# A nanobody interface with a Clostridium botulinum sigma factor

The starting design was a nanobody that sat with all three binding loops against a largely helical surface of its target, a sigma-70 family RNA polymerase sigma factor from Clostridium botulinum.

Target sequence: MNYKDIENLVIEAKRGDDEALLKLMVQFKPFIFKTANSFNIKNYDTFDLVQIGYIALINAVDKYKVGSNSFSSYVYTTIKNCMKCTARNNKKHKNILSINSTINECESL

Starting nanobody: QVQLVESGGGLVQAGGSLRLSCAASGIALSYYITAWYRQDPGKQRALVARISRKGGTTYDDSVKGRFTISRDNAKNTVHLQMNSLKPEDTAVYYCNARLGPGDFSYWGQGTQVTVSS

A model of the two together, with the target as the first chain:
Amino acid sequence: MNYKDIENLVIEAKRGDDEALLKLMVQFKPFIFKTANSFNIKNYDTFDLVQIGYIALINAVDKYKVGSNSFSSYVYTTIKNCMKCTARNNKKHKNILSINSTINECESL
Amino acid sequence: QVQLVESGGGLVQAGGSLRLSCAASGIALSYYITAWYRQDPGKQRALVARISRKGGTTYDDSVKGRFTISRDNAKNTVHLQMNSLKPEDTAVYYCNARLGPGDFSYWGQGTQVTVSS
């Protein structure tokens, strides 16, 4: 999928088009899985980390400014940073398993 | 741990109404596409109604105009208002929440709806 196709999907996903959002999730699924597998976070299995990655993508769609550098670069950074933040917060909080609470703590990125 | 808990099922006469509720814990439904499915004996689960992350709704043709799906993000619940019930609406109804691509979903344990003649 080229950069223009991705930008168009982001526009439609911002408007609430579920199909556009799912196409973006399919596009970035390989990166989300690769990134999730590169982290070993106590009490988080691969499924938990993949969900964190998808929520980070959803938040990236909402925050991305269409026409800036590229959505792919923005979302790659957002997903990596959210995983790193999750790892730091997990060491501090012990046995914290609320995926949405973790994302909220990291959204200040 | 993620839990979806359905309630509001039961026995009702044809033409009656029921309101199904699904309470979620461990996830925020605001991030999820949520849905109600039904299952008939010996069949696969079938979509009844779906509500998107942003509130767009989709209905099976057999329930359009009779059923209404809604979500309350503040209470973390999703509902199915079932009006003008028919005997053919008899099934087990399941709450579903889906985030990413593929078949990965959270499911409730189901609630029985029985519509008598």

Residues are numbered sequentially along each chain, without an antibody numbering scheme. Every structure here was computed, and every verdict on binding came from a prediction about the interface, with nothing measured.

In CDR1, Tyr31 lay against target Ile55, Ile58 and Asn100, while Tyr32 hydrogen-bonded to target Gln51. In CDR2, Arg53 and Lys54 formed salt bridges with target Asp62. In CDR3, Leu99, Phe104 and Tyr106 together covered the target helix bearing Phe47, Gln51 and Tyr54. Each round mutated the template, meaning the best design so far.

## CDR1 and CDR2 around the target's Ile58

Round 1 changed tyrosine 31 to histidine, and predicted affinity decreased. The mutant could not be placed reliably, so its contacts were unknown. The smaller, more polar ring may have been a poorer cover for target Ile55 and Ile58.

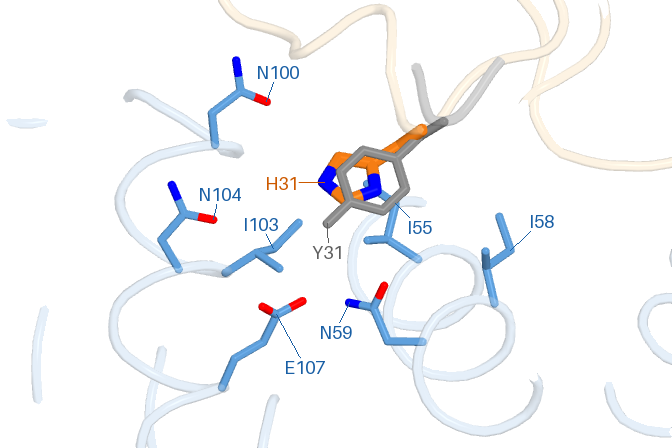
Tyrosine 31 to histidine, with the old side chain gray, the new one orange, and target residues including Ile55, Ile58 and Asn100 blue. Each close-up shows one of several predicted models, with close polar atoms joined by dashes; the text goes by what most predictions agree on, which may be fewer bonds.

Round 2 combined serine 30 to lysine with threonine 58 to aspartate and scored level with the template, which was retained. Neither original residue had a steady contact. The new lysine only grazed target Asn104, the aspartate found no partner, and binder Leu99 lost its packing against target Gln51.

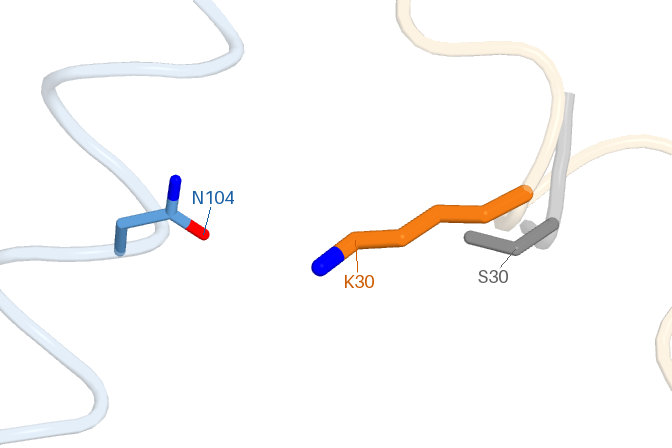
Serine 30 to lysine, near target Asn104.

In round 3, arginine 53 to lysine together with arginine 98 to lysine scored below the template. No dependable pose emerged. Only Arg53 had steadily engaged the target, at Ile58 and Asp62, so losing its broad guanidinium group was a plausible cause, although the mutations were not separated.

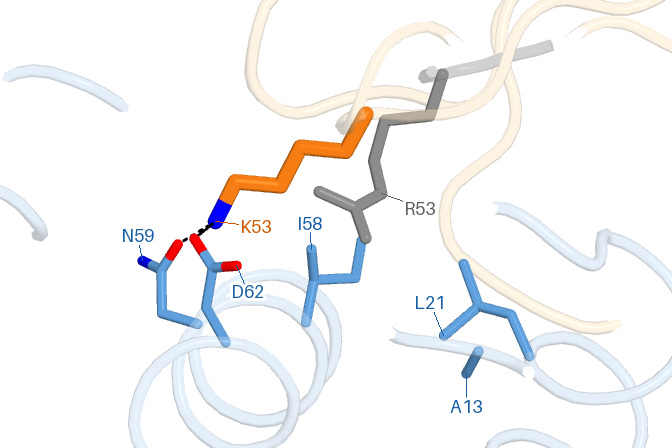
Arginine 53 to lysine, with target Leu21, Ile58 and Asp62.

Serine 52 to threonine, in round 4, left predicted affinity about the same. Serine had brushed target Gly16 and Asp18, whereas threonine packed against Asp18 and hydrogen-bonded to it. The added contacts brought no clear benefit, and the mutation was dropped.

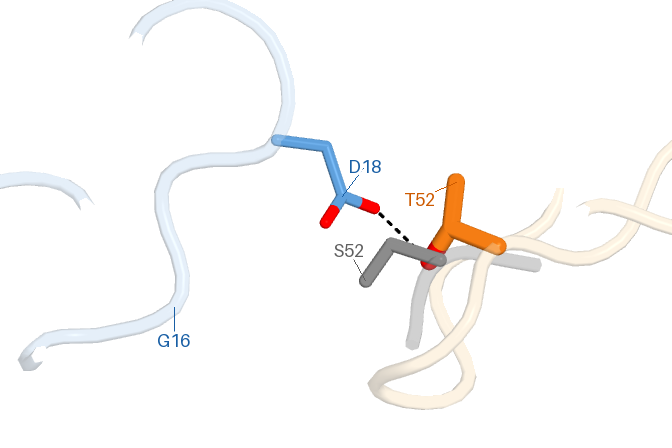
Serine 52 to threonine, beside target Gly16 and Asp18.

## CDR3 against the helices

Round 5 replaced leucine 99 with tyrosine and scored about even with the template, so leucine stayed. The ring kept contact with target Gln51 and Tyr54 but not Ile55. Binder Tyr31 also lost target Ile55, and binder Tyr106 lost target Phe47, suggesting that the extra bulk rearranged the packing without improving it.

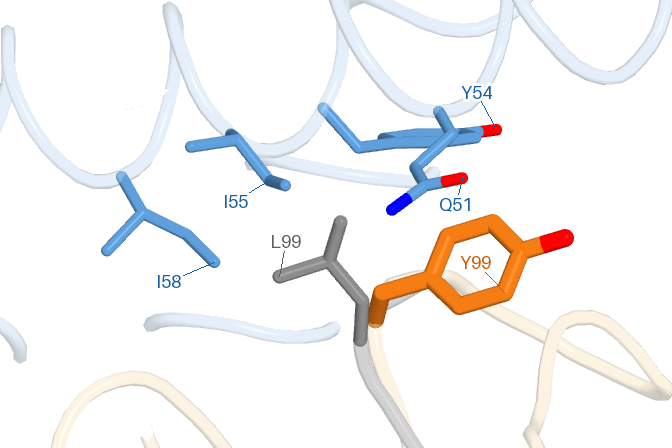
Leucine 99 to tyrosine, with target Gln51, Tyr54 and Ile55.

Round 6 paired proline 101 to lysine with tyrosine 106 to leucine, and predicted affinity decreased. Proline had rested on target Met25 and Val26, and tyrosine had touched target Phe47 and hydrogen-bonded to Gln51. The mutant's placement was uncertain. Either a charge beside nonpolar residues or the missing hydroxyl could have been responsible.

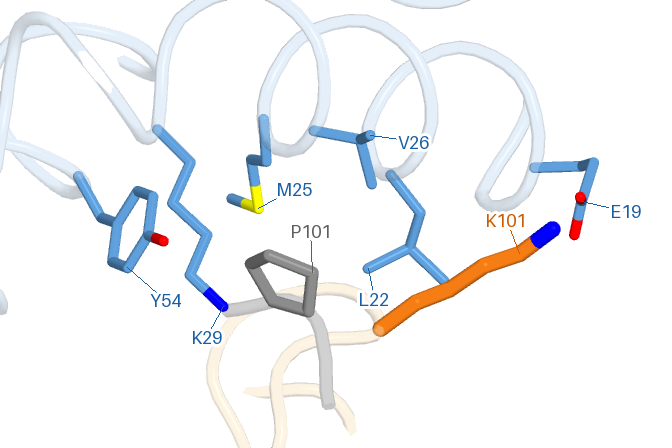
Proline 101 to lysine, laid onto the earlier design's pose near target Leu22, Met25 and Val26.

## The CDR1 rim

With alanine 28 to histidine in round 7, predicted affinity hardly moved. Both residues lay against target Asn100, and the histidine variant added a backbone hydrogen bond there. The position appeared to tolerate a larger residue, but the template kept alanine.

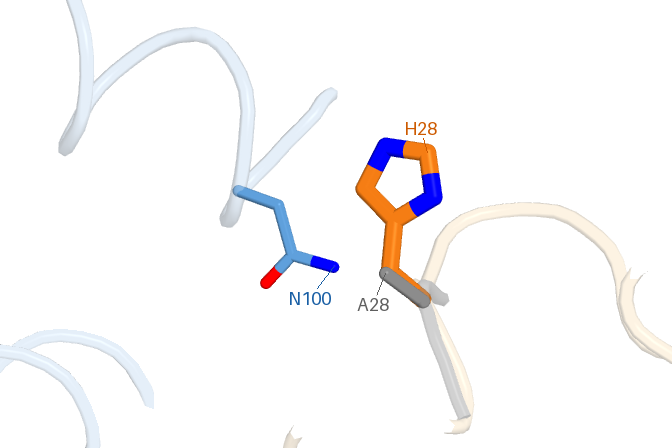
Alanine 28 to histidine, beside target Asn100.

Round 8 tried serine 30 to lysine alone, which scored above the template and replaced it. The contacts did not explain this: neither residue steadily touched the target, and the salt bridge from binder Arg53 to target Asp62 disappeared, along with some tyrosine packing. Comparison with round 2 suggested that binder Asp58 had offset the lysine's benefit.

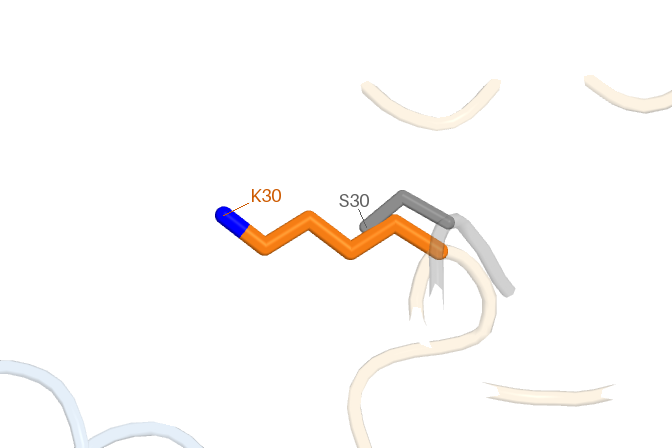
Serine 30 to lysine, with no target residue close enough to draw.

## CDR2, CDR3 and the surface from target Asp18 to Tyr54

Round 9 brought serine 52 to glycine and glycine 100 to leucine; predicted affinity increased, and both were kept. Position 52 gave up the hydrogen bond to target Asp18 that it made in this template. Leu100 settled against target Met25 and Tyr54, which glycine had only skimmed, while binder Pro101 withdrew from them. Binder Tyr31 gained a hydrogen bond to target Asn59, and binder Arg53 a salt bridge to target Asp18. Neither mutation could be credited alone.

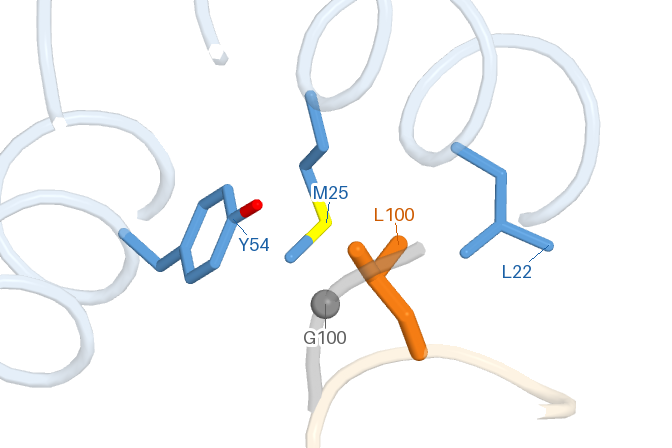
Glycine 100 to leucine, with target Leu22, Met25 and Tyr54.

Serine 105 to threonine scored above the template in round 10 and was carried forward. Neither residue had a steady target contact, so the effect was probably indirect, perhaps through the branched side chain shaping the loop. Binder Leu100 shifted from target Tyr54 to Asp18 and Leu21, and binder Arg53 gained a hydrogen bond to the backbone of target Ala13.

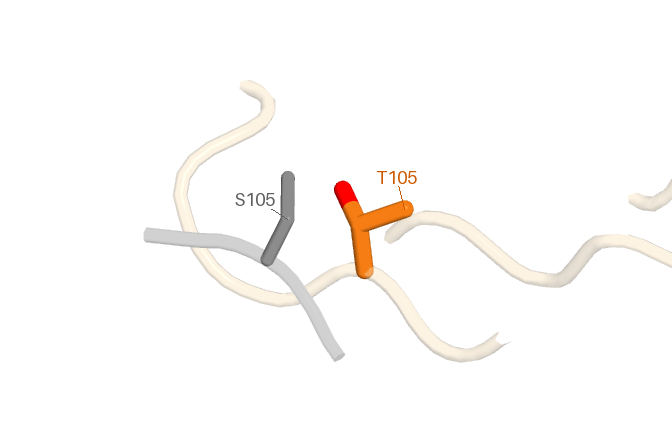
Serine 105 to threonine, with no target residue within drawing range.

Round 11 changed arginine 53 to asparagine, which decreased predicted affinity. Arginine had bonded to target Ala13, packed against Leu21 and Ile58, and paired with Asp62. The shorter, neutral asparagine made only glancing contacts. Together with round 3, this suggested that both reach and the guanidinium group mattered.

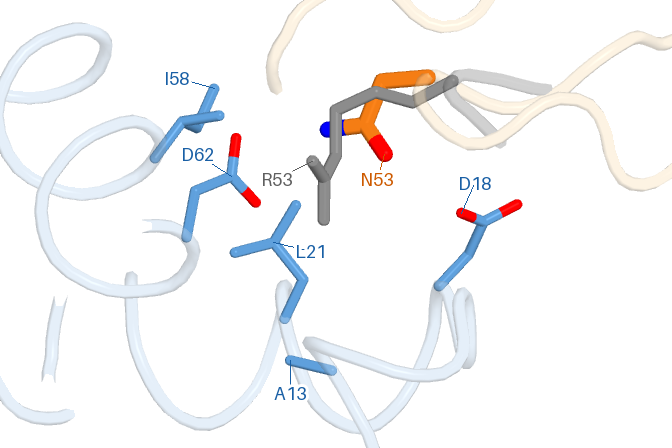
Arginine 53 to asparagine, among target Ala13, Asp18, Leu21, Ile58 and Asp62.

In round 12, leucine 100 to glutamine increased predicted affinity and entered the template. Leucine had lain against target Asp18, Leu21 and Met25, whereas glutamine rested on Tyr54. Binder Ala28 also gained a backbone hydrogen bond to target Asn100. Removing a greasy side chain from beside a carboxylate may have helped.

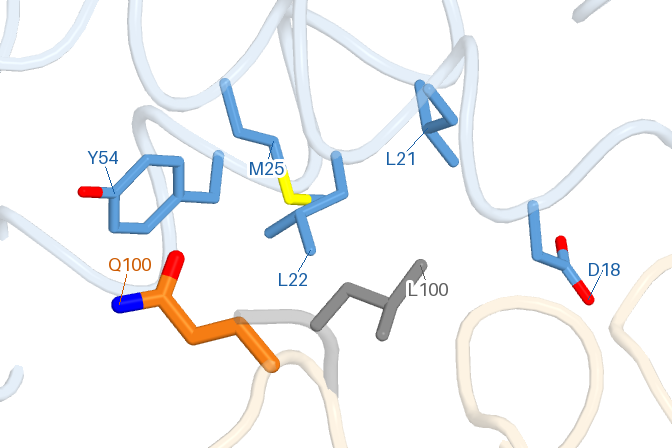
Leucine 100 to glutamine, with target Asp18, Leu21, Met25 and Tyr54.

## The target's Gln51 and the surrounding loops

Round 13 combined tyrosine 32 to histidine with phenylalanine 104 to leucine and scored far below the template. Histidine lost the hydrogen bond to target Gln51. Phenylalanine had spanned target Phe47, Val50, Gln51 and Tyr54, but leucine reached only Tyr54. Binder Tyr31 also lost interactions with target Ile58 and Asn59. Either shortened side chain, or both, could have caused the drop.

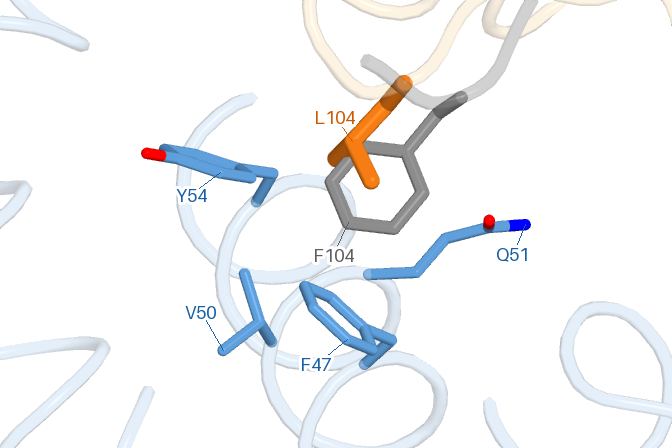
Phenylalanine 104 to leucine, facing target Phe47, Val50, Gln51 and Tyr54.

Tyrosine 106 to glutamine, in round 14, sharply decreased predicted affinity. The hydrogen bond to target Gln51 vanished, and new contacts from binder Gln100 to target Met25 and Tyr54 did not compensate. Glutamine can form hydrogen bonds, but it probably lacked the reach and rigidity of the tyrosine ring.

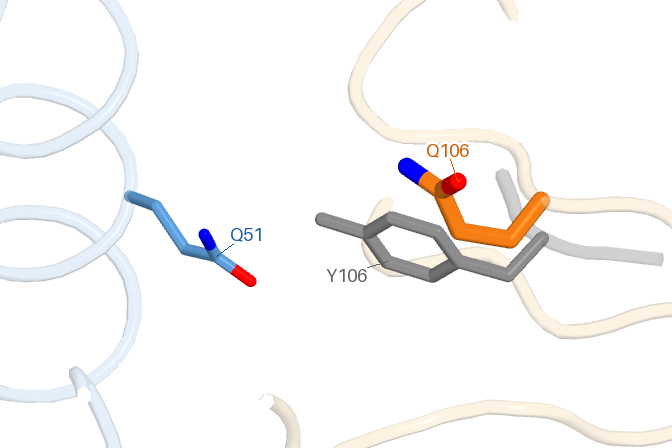
Tyrosine 106 to glutamine, near target Gln51.

Round 15 changed arginine 98 to glutamate, and the mutant scored above the template and succeeded it. Neither side chain held a steady contact with the target, so the contacts left the gain unexplained. Reversing the charge may have affected loop shape or longer-range electrostatics.

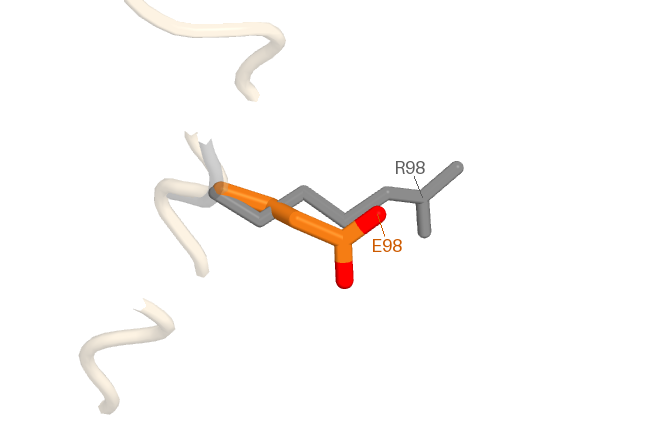
Arginine 98 to glutamate, with no target residue near enough to show.

Round 16 joined alanine 28 to serine with glutamine 100 to glycine; predicted affinity was essentially unchanged, and neither was kept. Packing faded to light contact, both between position 28 and target Asn100 and between binder position 100 and target Met25 and Tyr54. Binder Arg53 traded its salt bridge with target Asp18 for one with Asp62 and regained Ala13 and Ile58, which may have balanced those losses.

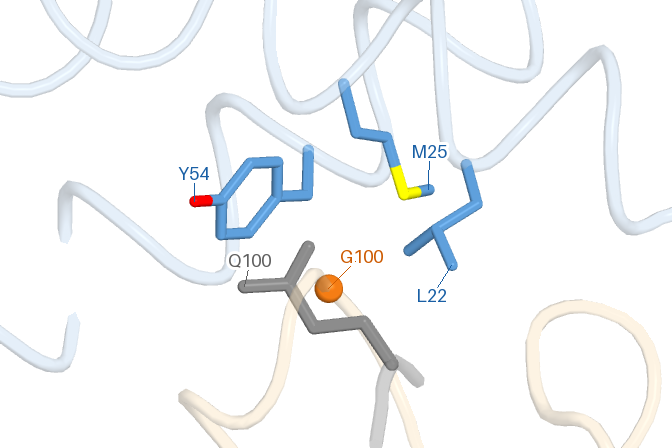
Glutamine 100 to glycine, with target Leu22, Met25 and Tyr54.

In round 17, phenylalanine 104 to lysine scored far below the template. Broad packing across target Phe47, Val50, Gln51 and Tyr54 shrank to a faint touch on Gln51. A flexible, charged chain was apparently a poor substitute for a flat ring on this largely nonpolar patch.

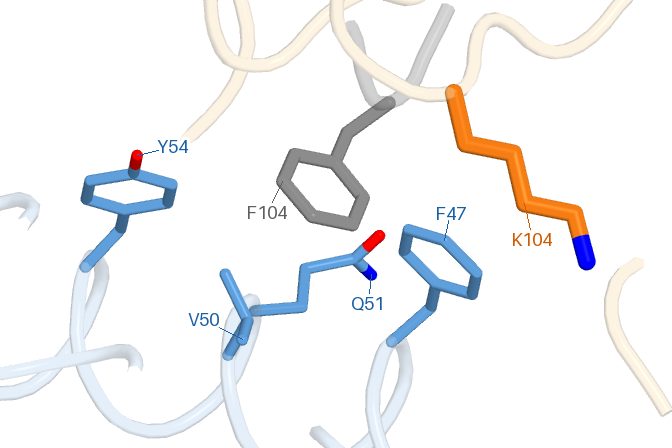
Phenylalanine 104 to lysine, facing target Phe47, Val50, Gln51 and Tyr54.

## The whole interface

The best design came from round 15 and scored far above the start, with a confidently predicted interface. It carried serine 30 to lysine, serine 52 to glycine, arginine 98 to glutamate, glycine 100 to glutamine and serine 105 to threonine.

Final nanobody: QVQLVESGGGLVQAGGSLRLSCAASGIALKYYITAWYRQDPGKQRALVARIGRKGGTTYDDSVKGRFTISRDNAKNTVHLQMNSLKPEDTAVYYCNAELQPGDFTYWGQGTQVTVSS

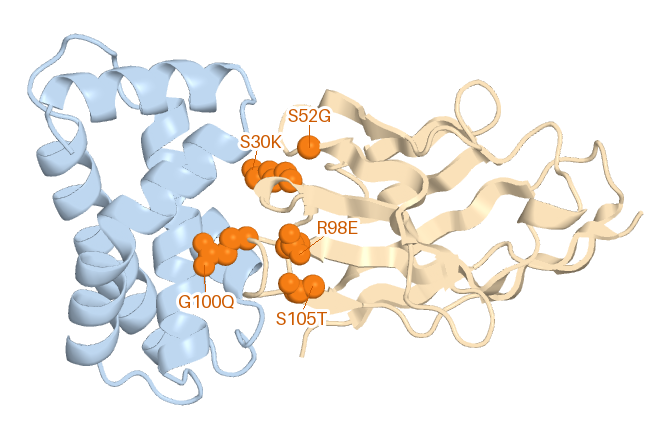
The final complex, with the target pale blue, the binder pale orange and side chains that differ from the start as orange spheres.

The predictions favored aromatic side chains along the target helix from Phe47 to Asn59: binder Phe104 on the nonpolar patch, Tyr106 and probably Tyr32 hydrogen-bonding to target Gln51, and Tyr31 covering target Ile55 and Ile58. Binder position 99 accepted leucine or tyrosine. In CDR2, they favored a long, positive Arg53 within reach of target Asp18 or Asp62, beside Lys54, which paired with Asp62 but was never varied.

At binder position 100, glutamine was preferred to leucine, though glycine appeared tolerable. Other predicted gains came from binder Lys30, Glu98 and Thr105, none of which steadily touched the target. The changes to avoid were shrinking the interface aromatics, shortening Arg53 and putting lysine in place of Phe104.